# Changes to a nanobody against a surface-adhesin protein E-like domain

The target is a surface-adhesin protein E-like domain-containing protein from unclassified Betaproteobacteria: MRKAVLMMLLAVASSSAAADWLWVGVRESTTTYFDFSTISRADNMAKLWKLIDYETSPAQNFTKPYKSHKERAEFDCEKRKMRHVALIFYSNNMGEGEAVFTENIPGAWTFHPAGSIDNFLLKIACGKE

The starting binder is a nanobody of 121 residues: QVQLQESGGGLVQAGGSLRLSCAASGRTFRRGISGWFRQAPGTEREFVAAIFVEKGVKYYADSVKGRFTISIDKAKNTVYLQMNSLKPEDTAVYYCAAWIKEGSDESYLYWGQGTQVTVSS

The two are predicted to dock like this:
């Protein structure tokens, strides 16, 4: 009993340290997840981490293949546009395995159409104060 | 085609309660997000609440947290918004939105037609 309880506590501690990736949607054989706990808000800006998971590796872009990437997204809640501020590409699905490429240079601000996954995430993140 | 139909709107006094329903026809809620948005005159449509169907995780705009509760009845294919302690600032047209599966793994965002909620002082 005590050994089983200890094993259960270790398993719970391990899973509680992992990101809670919530399934958002699928388009063109990629699946988008995000983590509510990473939503932060300062002034008119909101940020979150999202995860893009690939059914088929698009390996042509890097020297090593990747099967997922995480994106730190930043939203301008007033002007209703977004950019990435960090990208991390992983060798395995679901943000697991080796980080094969990292970019910490922000991208350009872009608009996303109504009905897109990113516009929906913007509305959620910008609703948090 | 898939249709989302809101109901349960109306006129209520401040401090009162309403329960909105959003029924989906055709396909069932299986995965992804379903939620509620609202739009007051002269404003953009703003987020109110969301439920992540697979895990049942709920998220609320700060302006409604503690007063509103989102839920889903998968057997009735219906998403609900229980609105308690209503304020005049909650006056808006409320829209249901849902990601609904089309075909094998493609999901598309659908919007309902909206239901009016008016909170009088």
């Amino acid at each position: 009993m005590r050994k089983a309880v200890l094993m259960m506590l270790l398993a719970v501690a391990s899973s509680s340290a992992a990101a809670d990736w919530l399934w958002v949607g699928v388009r063109e054989s990629t699946t988008t997840y995000f983590d509510f706990s990473t939503i932060s808000r300062a002034d008119n800006m909101a940020k979150l981490w999202k995860l893009i998971d690939y059914e088929t590796s698009p390996a042509q872009n890097f020297t090593k293949p990747y099967k997922s990437h995480k994106e730190r997204a930043e939203f301008d809640c007033e002007k209703r546009k977004m950019r990435h501020v960090a990208l991390i590409f992983y060798s395995n699905n679901m943000g697991e395995g080796e980080a094969v490429f990292t970019e910490n240079i922000p991208g350009a601000w872009t608009f996303h159409p109504a009905g897109s996954i990113d516009n929906f995430l913007l509305k959620i993140a910008c609703g948090k104060e | 085609q898939v249709q989302l139909q809101e109901s349960g709107g109306g006129l209520v006094q401040a401090g009162g309660s309403l329960r909105l329903s959003c029924a989906a026809s055709g396909r069932t809620f299986r995965r992804g997000i379903s939620g509620w948005f609202r739009q007051a005159p002269g404003t953009e449509r703003e987020f109110v609440a969301a439920i992540f169907v697979e895990k049942g995780v709920k998220y609320y705009a700060d302006s409604v947290k503690g007063r509103f509760t989102i839920s889903i009845d998968k057997a009735k294919n219906t998403v609900y918004l229980q609105m308690n302690s209503l304020k005049p600032e909650d006056t808006a047209v409320y829209y249901c939105a849902a990601w609904i599966k089309e075909g094998s793994d493609e999901s598309y965002l659908y919007w309902g037609q909206g239901t009016q909620v008016t909170v009088s002082s």

Numbering runs sequentially along each chain, without an antibody scheme. The site spans target strands carrying Leu22, Trp23 and Val24 and a helix carrying Ile117, Phe120, Lys123 and Ile124. In CDR1, Arg31 lies against target Trp23, while Ile33 touches target Val24 and Phe120. In CDR2, Phe52 and Tyr59 cover the hydrophobic patch around target Phe36. The binder meets the helix with framework Phe37 and Phe47 and with CDR3 Trp99 and Leu109.

All structures and outcomes here are computed predictions, untested by experiment. Each variant is made from, and compared with, the best design so far, called the baseline.

1. V57K + K101E + E106D gives a predicted gain. Lys57 in CDR2 keeps valine's contact with target Leu22 and adds a salt bridge to target Asp20. In CDR3, Lys101 had no steady partner, whereas Glu101 rests on target Trp23 and Val26. Glu106 only grazed the surface, but the shorter Asp106 pairs with target Arg27 and hydrogen-bonds to the backbone of target Glu28. Any of these could contribute, and all three enter the baseline.

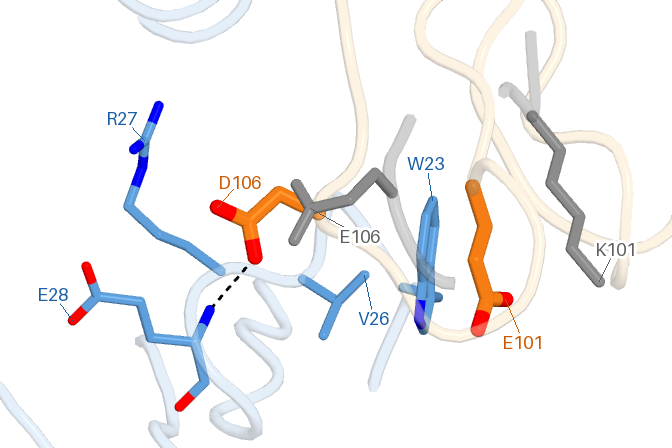
E106D and K101E beside target Trp23, Val26, Arg27 and Glu28, with old side chains gray, new ones orange and target residues blue. In every panel, a dashed line is a polar contact in that particular model; the text follows the consensus of the predictions, so the two can differ.

2. G32N + I33F + F52R is expected to hurt badly. The binder can no longer be placed reliably, so there are no new contacts to read. Arginine brings a charge where Phe52 lay on target Leu22, Phe36 and Ile124, and phenylalanine may be too large for the space Ile33 fills. Both are plausible causes, and the baseline stays.

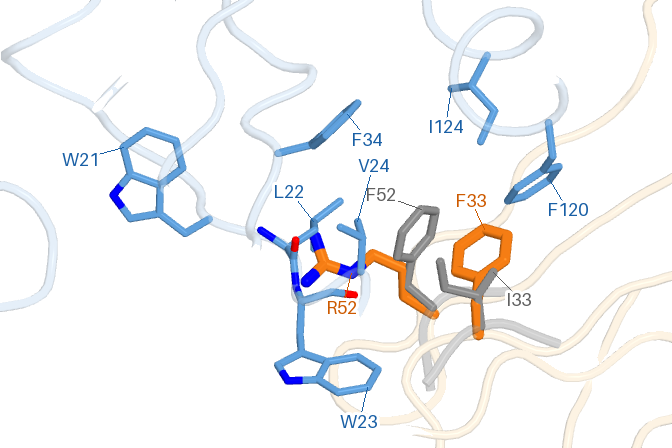
F52R and I33F laid onto the baseline pose, near target Leu22, Val24, Phe120 and Ile124.

3. With G32L + I33R + D106I, the nanobody is predicted to bind far more weakly, and its position becomes uncertain. Arg33 would put a charge against hydrophobic target Val24 and Phe120, while Ile106 cannot keep aspartate's salt bridge to target Arg27. Leu32 adds bulk near target Trp23. None of the three is kept.

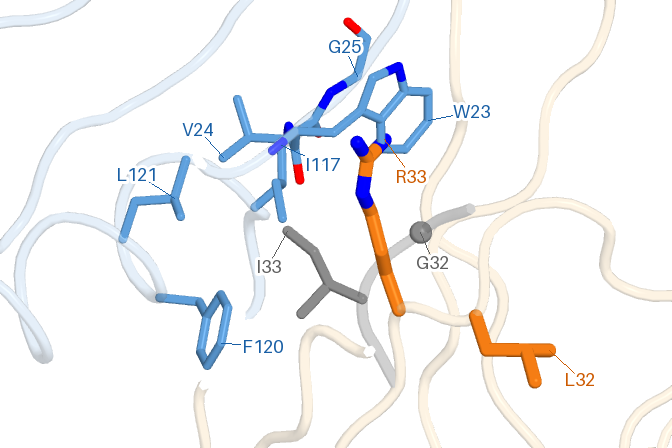
I33R and G32L superposed on the baseline pose, with target Trp23, Val24 and Phe120.

4. A50Y + D106E + S107R brings a large predicted loss, leaving no dependable binding geometry. The small Ala50 sat against target Phe120, and Ser107 hydrogen-bonded to the backbone of target Val26, so crowding at either place is possible. Glu106 seems a less likely sole cause, since the starting design docks with it.

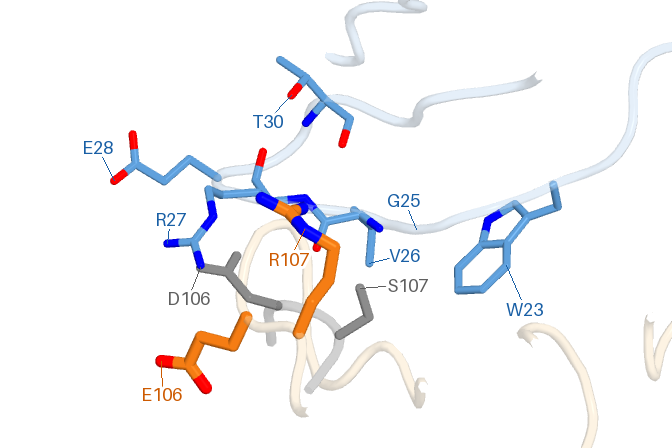
S107R and D106E placed on the baseline pose, alongside target Val26, Arg27 and Glu28.

5. The modelled interaction gets much weaker with R31S + F52L + Y59F. Each change removes something: the long arginine chain on target Trp23, the aromatic ring on target Leu22 and Phe36, or the hydroxyl of a tyrosine next to target Ile124. With no trustworthy pose, lost packing is a reasonable inference, but the blame cannot be divided.

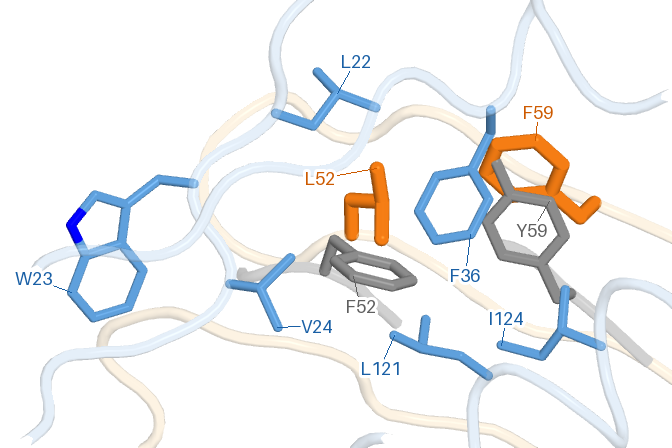
F52L and Y59F with target Leu22, Phe36 and Ile124.

6. K57V alone leaves predicted affinity about the same. Valine still touches target Leu22 but gives up the salt bridge to target Asp20. That bridge therefore seems worth little, as is common for ion pairs competing with water, and the gain in variant 1 probably comes from CDR3. The baseline retains Lys57.

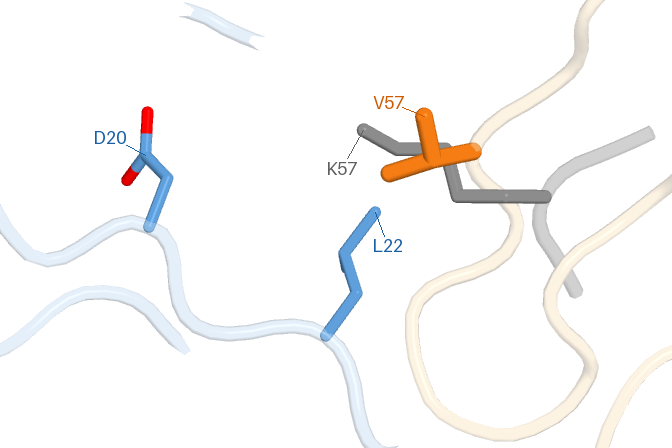
K57V next to target Asp20 and Leu22.

7. F52W + Y59W + S107F is expected to reduce affinity sharply, and no convincing complex emerges. The tryptophans preserve aromatic character over target Phe36 and Ile124, but may not fit where the smaller rings did. Phe107 could equally disrupt the close backbone pairing that serine made with target Val26. The variant is dropped.

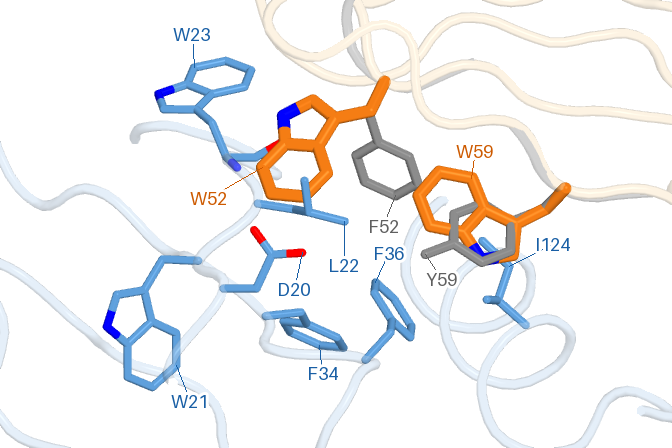
F52W and Y59W overlaid on the baseline pose, facing target Leu22, Phe36 and Ile124.

8. S104R is expected to enhance affinity. Serine had no steady contact and arginine only brushes target Val26, so direct contacts hardly explain the result. Nearby, binder Asp105 gains a backbone hydrogen bond with target Glu28 and a hydrogen bond to target Ser29, while binder Asp106 loses its packing on target Arg27 and its bond to target Glu28. The benefit may come from CDR3 settling differently. Arg104 joins the baseline.

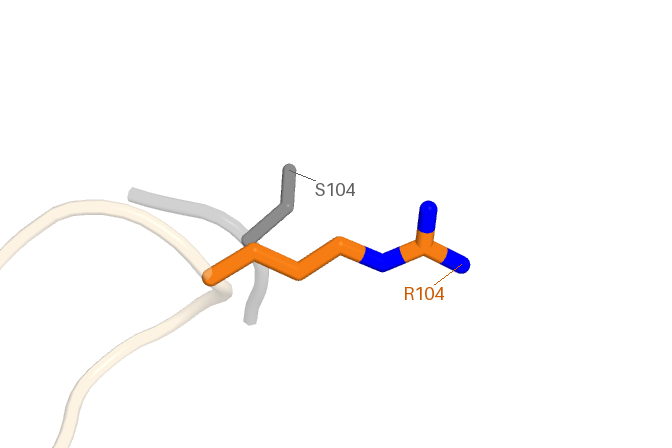
S104R, with no target residue near enough to be drawn.

9. G32L + E101I produces a large predicted loss. Leu32 now presses on target Trp23, which glycine scarcely reached, and Ile101 keeps that tryptophan as a partner but loses target Val26. Binder Arg31 and Trp99 both lose their packing on the same ring. The new hydrophobic residues may be displacing better contacts, and neither is carried forward.

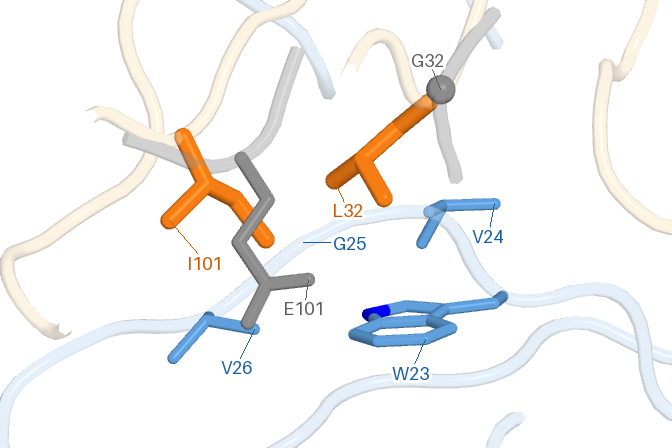
E101I and G32L along target Trp23 through Val26.

10. With W99L + D105P, the nanobody is predicted to bind more tightly. Leu99 stays on target Trp23 and Ile117, trading tryptophan's contacts with target Val24 and Gly25 for target Phe120. Pro105 gives up aspartate's hydrogen bonds. In the framework, Phe37 and Glu44 engage target Lys123 and Phe47 reaches target Gly127, although CDR2 loses some helix contacts. The smaller leucine may let the framework seat better, but its effect is not isolated. Both changes are kept.

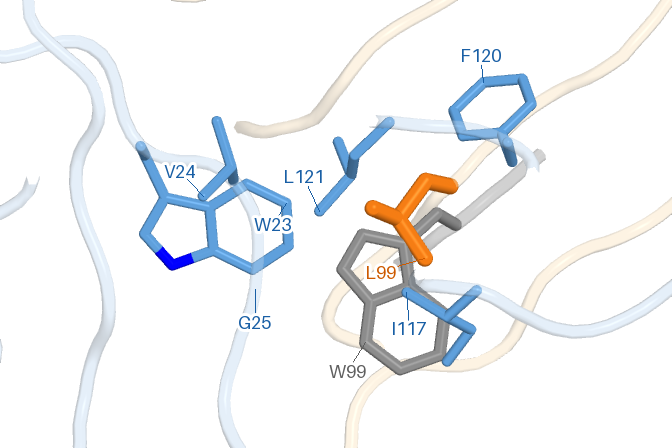
W99L among target Trp23, Val24, Ile117 and Phe120.

11. R31W + F52Y + E101I makes the modelled interaction far weaker, with no reliable placement. In the baseline, Arg31 lies on target Trp23 and hydrogen-bonds to target Tyr33, an arrangement a rigid indole may not reproduce. Tyr52 adds a hydroxyl at a hydrophobic patch, and Ile101 again replaces the glutamate spanning target Trp23 and Val26. The baseline stands.

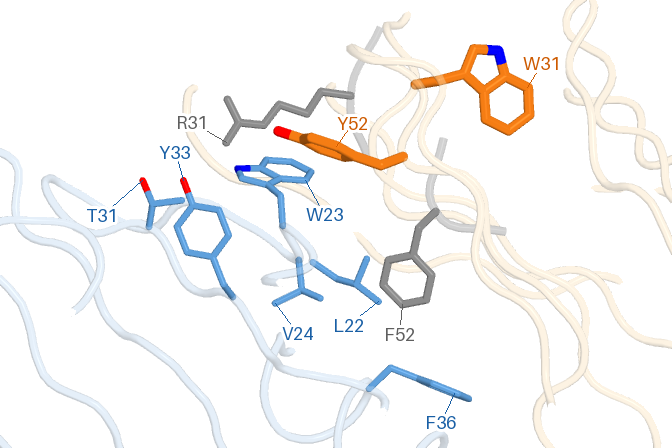
F52Y and R31W near target Leu22, Trp23, Tyr33 and Phe36.

12. I100V makes no appreciable difference to predicted binding. Both side chains only skim target Trp23, so the missing methyl group apparently does little at the interface. Ile100 stays.

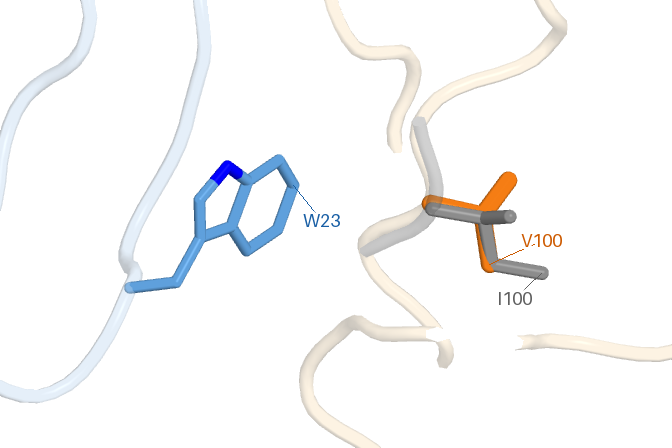
I100V beside target Trp23.

13. R31W + A50W + E101Y is expected to hurt greatly. Trp50 reaches target Phe120 and Ile124 more fully than alanine did, but Trp31 loses arginine's hold on target Trp23 and Tyr33, and Tyr101 keeps only target Val26. Binder Phe37, Glu44 and Arg45 all release target Lys123. The added bulk may lever the framework away from the helix, and none of it is retained.

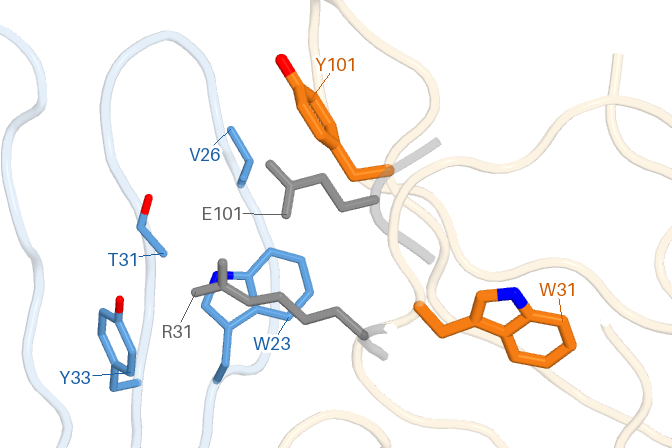
E101Y and R31W with target Trp23, Val26, Thr31 and Tyr33.

14. A large predicted loss follows R31D + I100T. The short, acidic Asp31 hardly reaches target Trp23 and lacks the hydrogen bond to target Tyr33, while Thr100 has no steady partner. The binder shifts, and its Glu44, Arg45 and Phe47 lose target Lys123. Since position 100 tolerates valine, losing Arg31 is the likelier cause, though threonine's polarity could also matter. The baseline is unchanged.

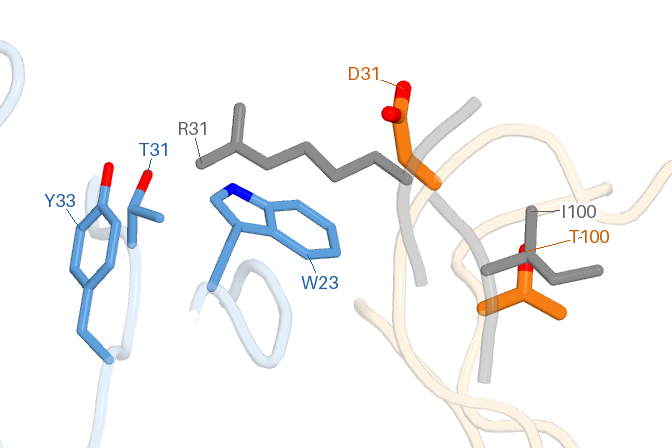
R31D and I100T near target Trp23, Thr31 and Tyr33.

15. I33Y + D106V + S107W is predicted to bind much more weakly, and its pose is unresolved. Large rings replace Ile33, which sat on target Val24 and Phe120, and Ser107, which lay along the backbone of target Val26. Valine also removes the acid beside target Arg27. Crowding and lost polar contacts could both contribute, and the variant is set aside.

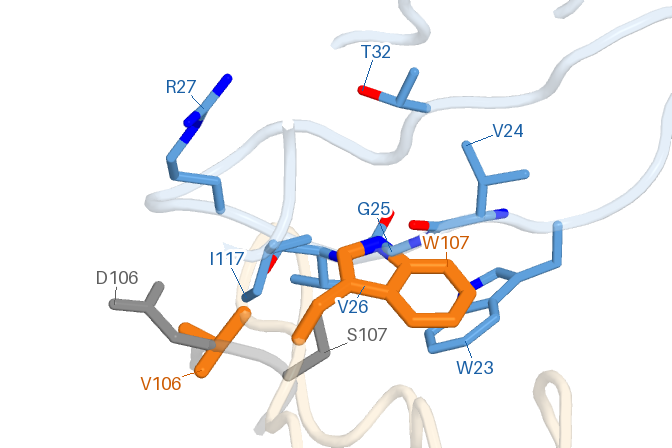
S107W and D106V laid onto the baseline pose, by target Trp23, Val26 and Arg27.

16. G32Q + I33T + S107K is expected to reduce affinity severely, with no credible docking to inspect. Threonine offers less hydrophobic surface than isoleucine to target Val24 and Phe120, while glutamine and lysine put long chains where small residues adjoined target Trp23. All three positions have changed only alongside others, so their separate roles remain uncertain. The baseline holds.

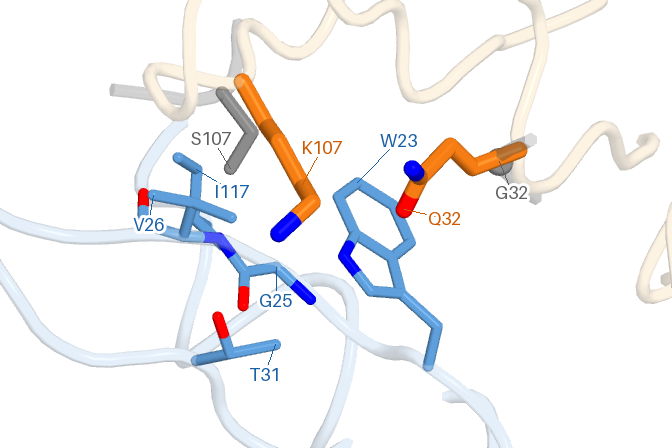
S107K and G32Q superposed on the baseline pose, with target Trp23, Gly25 and Val26.

17. S34M + G103S + P105D is expected to help. Where proline only grazed the target, the restored Asp105 pairs backbones with target Glu28 and hydrogen-bonds to target Ser29, although binder Asp106 loses its bond to target Glu28. Aspartate offers a backbone NH and a polar side chain, both absent from proline. Ser103 just reaches target Val26, and Met34, like the serine before it, has no steady target contact. Asp105 is the most visible explanation, but the others could help by shaping the binder. All three are kept.

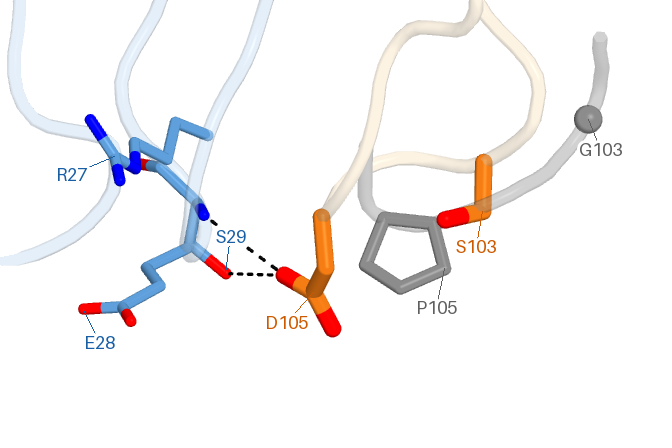
P105D and G103S beside target Arg27, Glu28 and Ser29.

Variant 17 is the best design overall, with a large predicted gain over the start. It carries S34M + V57K + W99L + K101E + G103S + S104R + E106D.

Its sequence is: QVQLQESGGGLVQAGGSLRLSCAASGRTFRRGIMGWFRQAPGTEREFVAAIFVEKGKKYYADSVKGRFTISIDKAKNTVYLQMNSLKPEDTAVYYCAALIEESRDDSYLYWGQGTQVTVSS

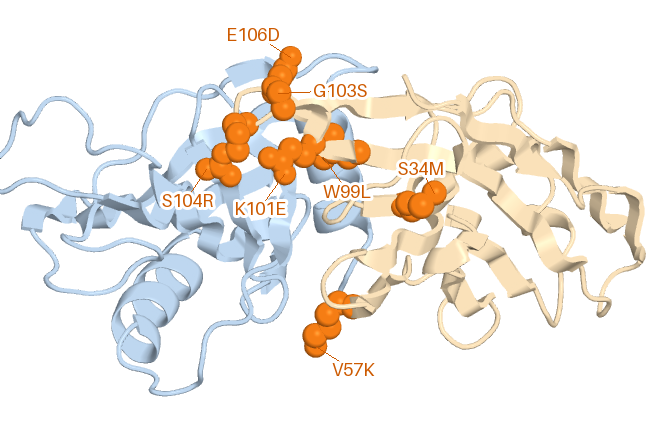
The whole final complex, with the target pale blue, the binder pale orange and side chains that differ from the start as orange spheres.

Against this target, the predictions favor a closely fitted hydrophobic center. Binder Ile33, Leu99 and Leu109, with aromatic Phe37 and Trp111, gather around target Phe120. Binder Phe52 and Tyr59 lay their rings over target Leu22 and Phe36. Target Trp23 seems well served by the long, flexible chains of binder Arg31 and Glu101. The framework takes a real part, with Phe37, Glu44, Arg45 and Phe47 holding target Lys123.

Along target Val26 to Ser29, the predictions favor short, polar CDR3 residues that allow backbone pairing, here Asp105, Asp106 and Ser107. They also favor binder Arg104, which pairs with target Glu55 in the final model, although its gain appears before that bridge is seen. Binder position 57 accepts lysine or valine, and position 100 isoleucine or valine.

The predictions disfavor replacing binder Arg31, Ile33 or Phe52, adding bulk at binder Gly32, Ala50 or Ser107, and swapping binder Glu101 for a more hydrophobic residue. Those warnings all come from combined changes, so none is firm individually. Together they suggest that a new contact is a poor trade if it disturbs the existing fit around target Trp23 or pulls the framework off the helix.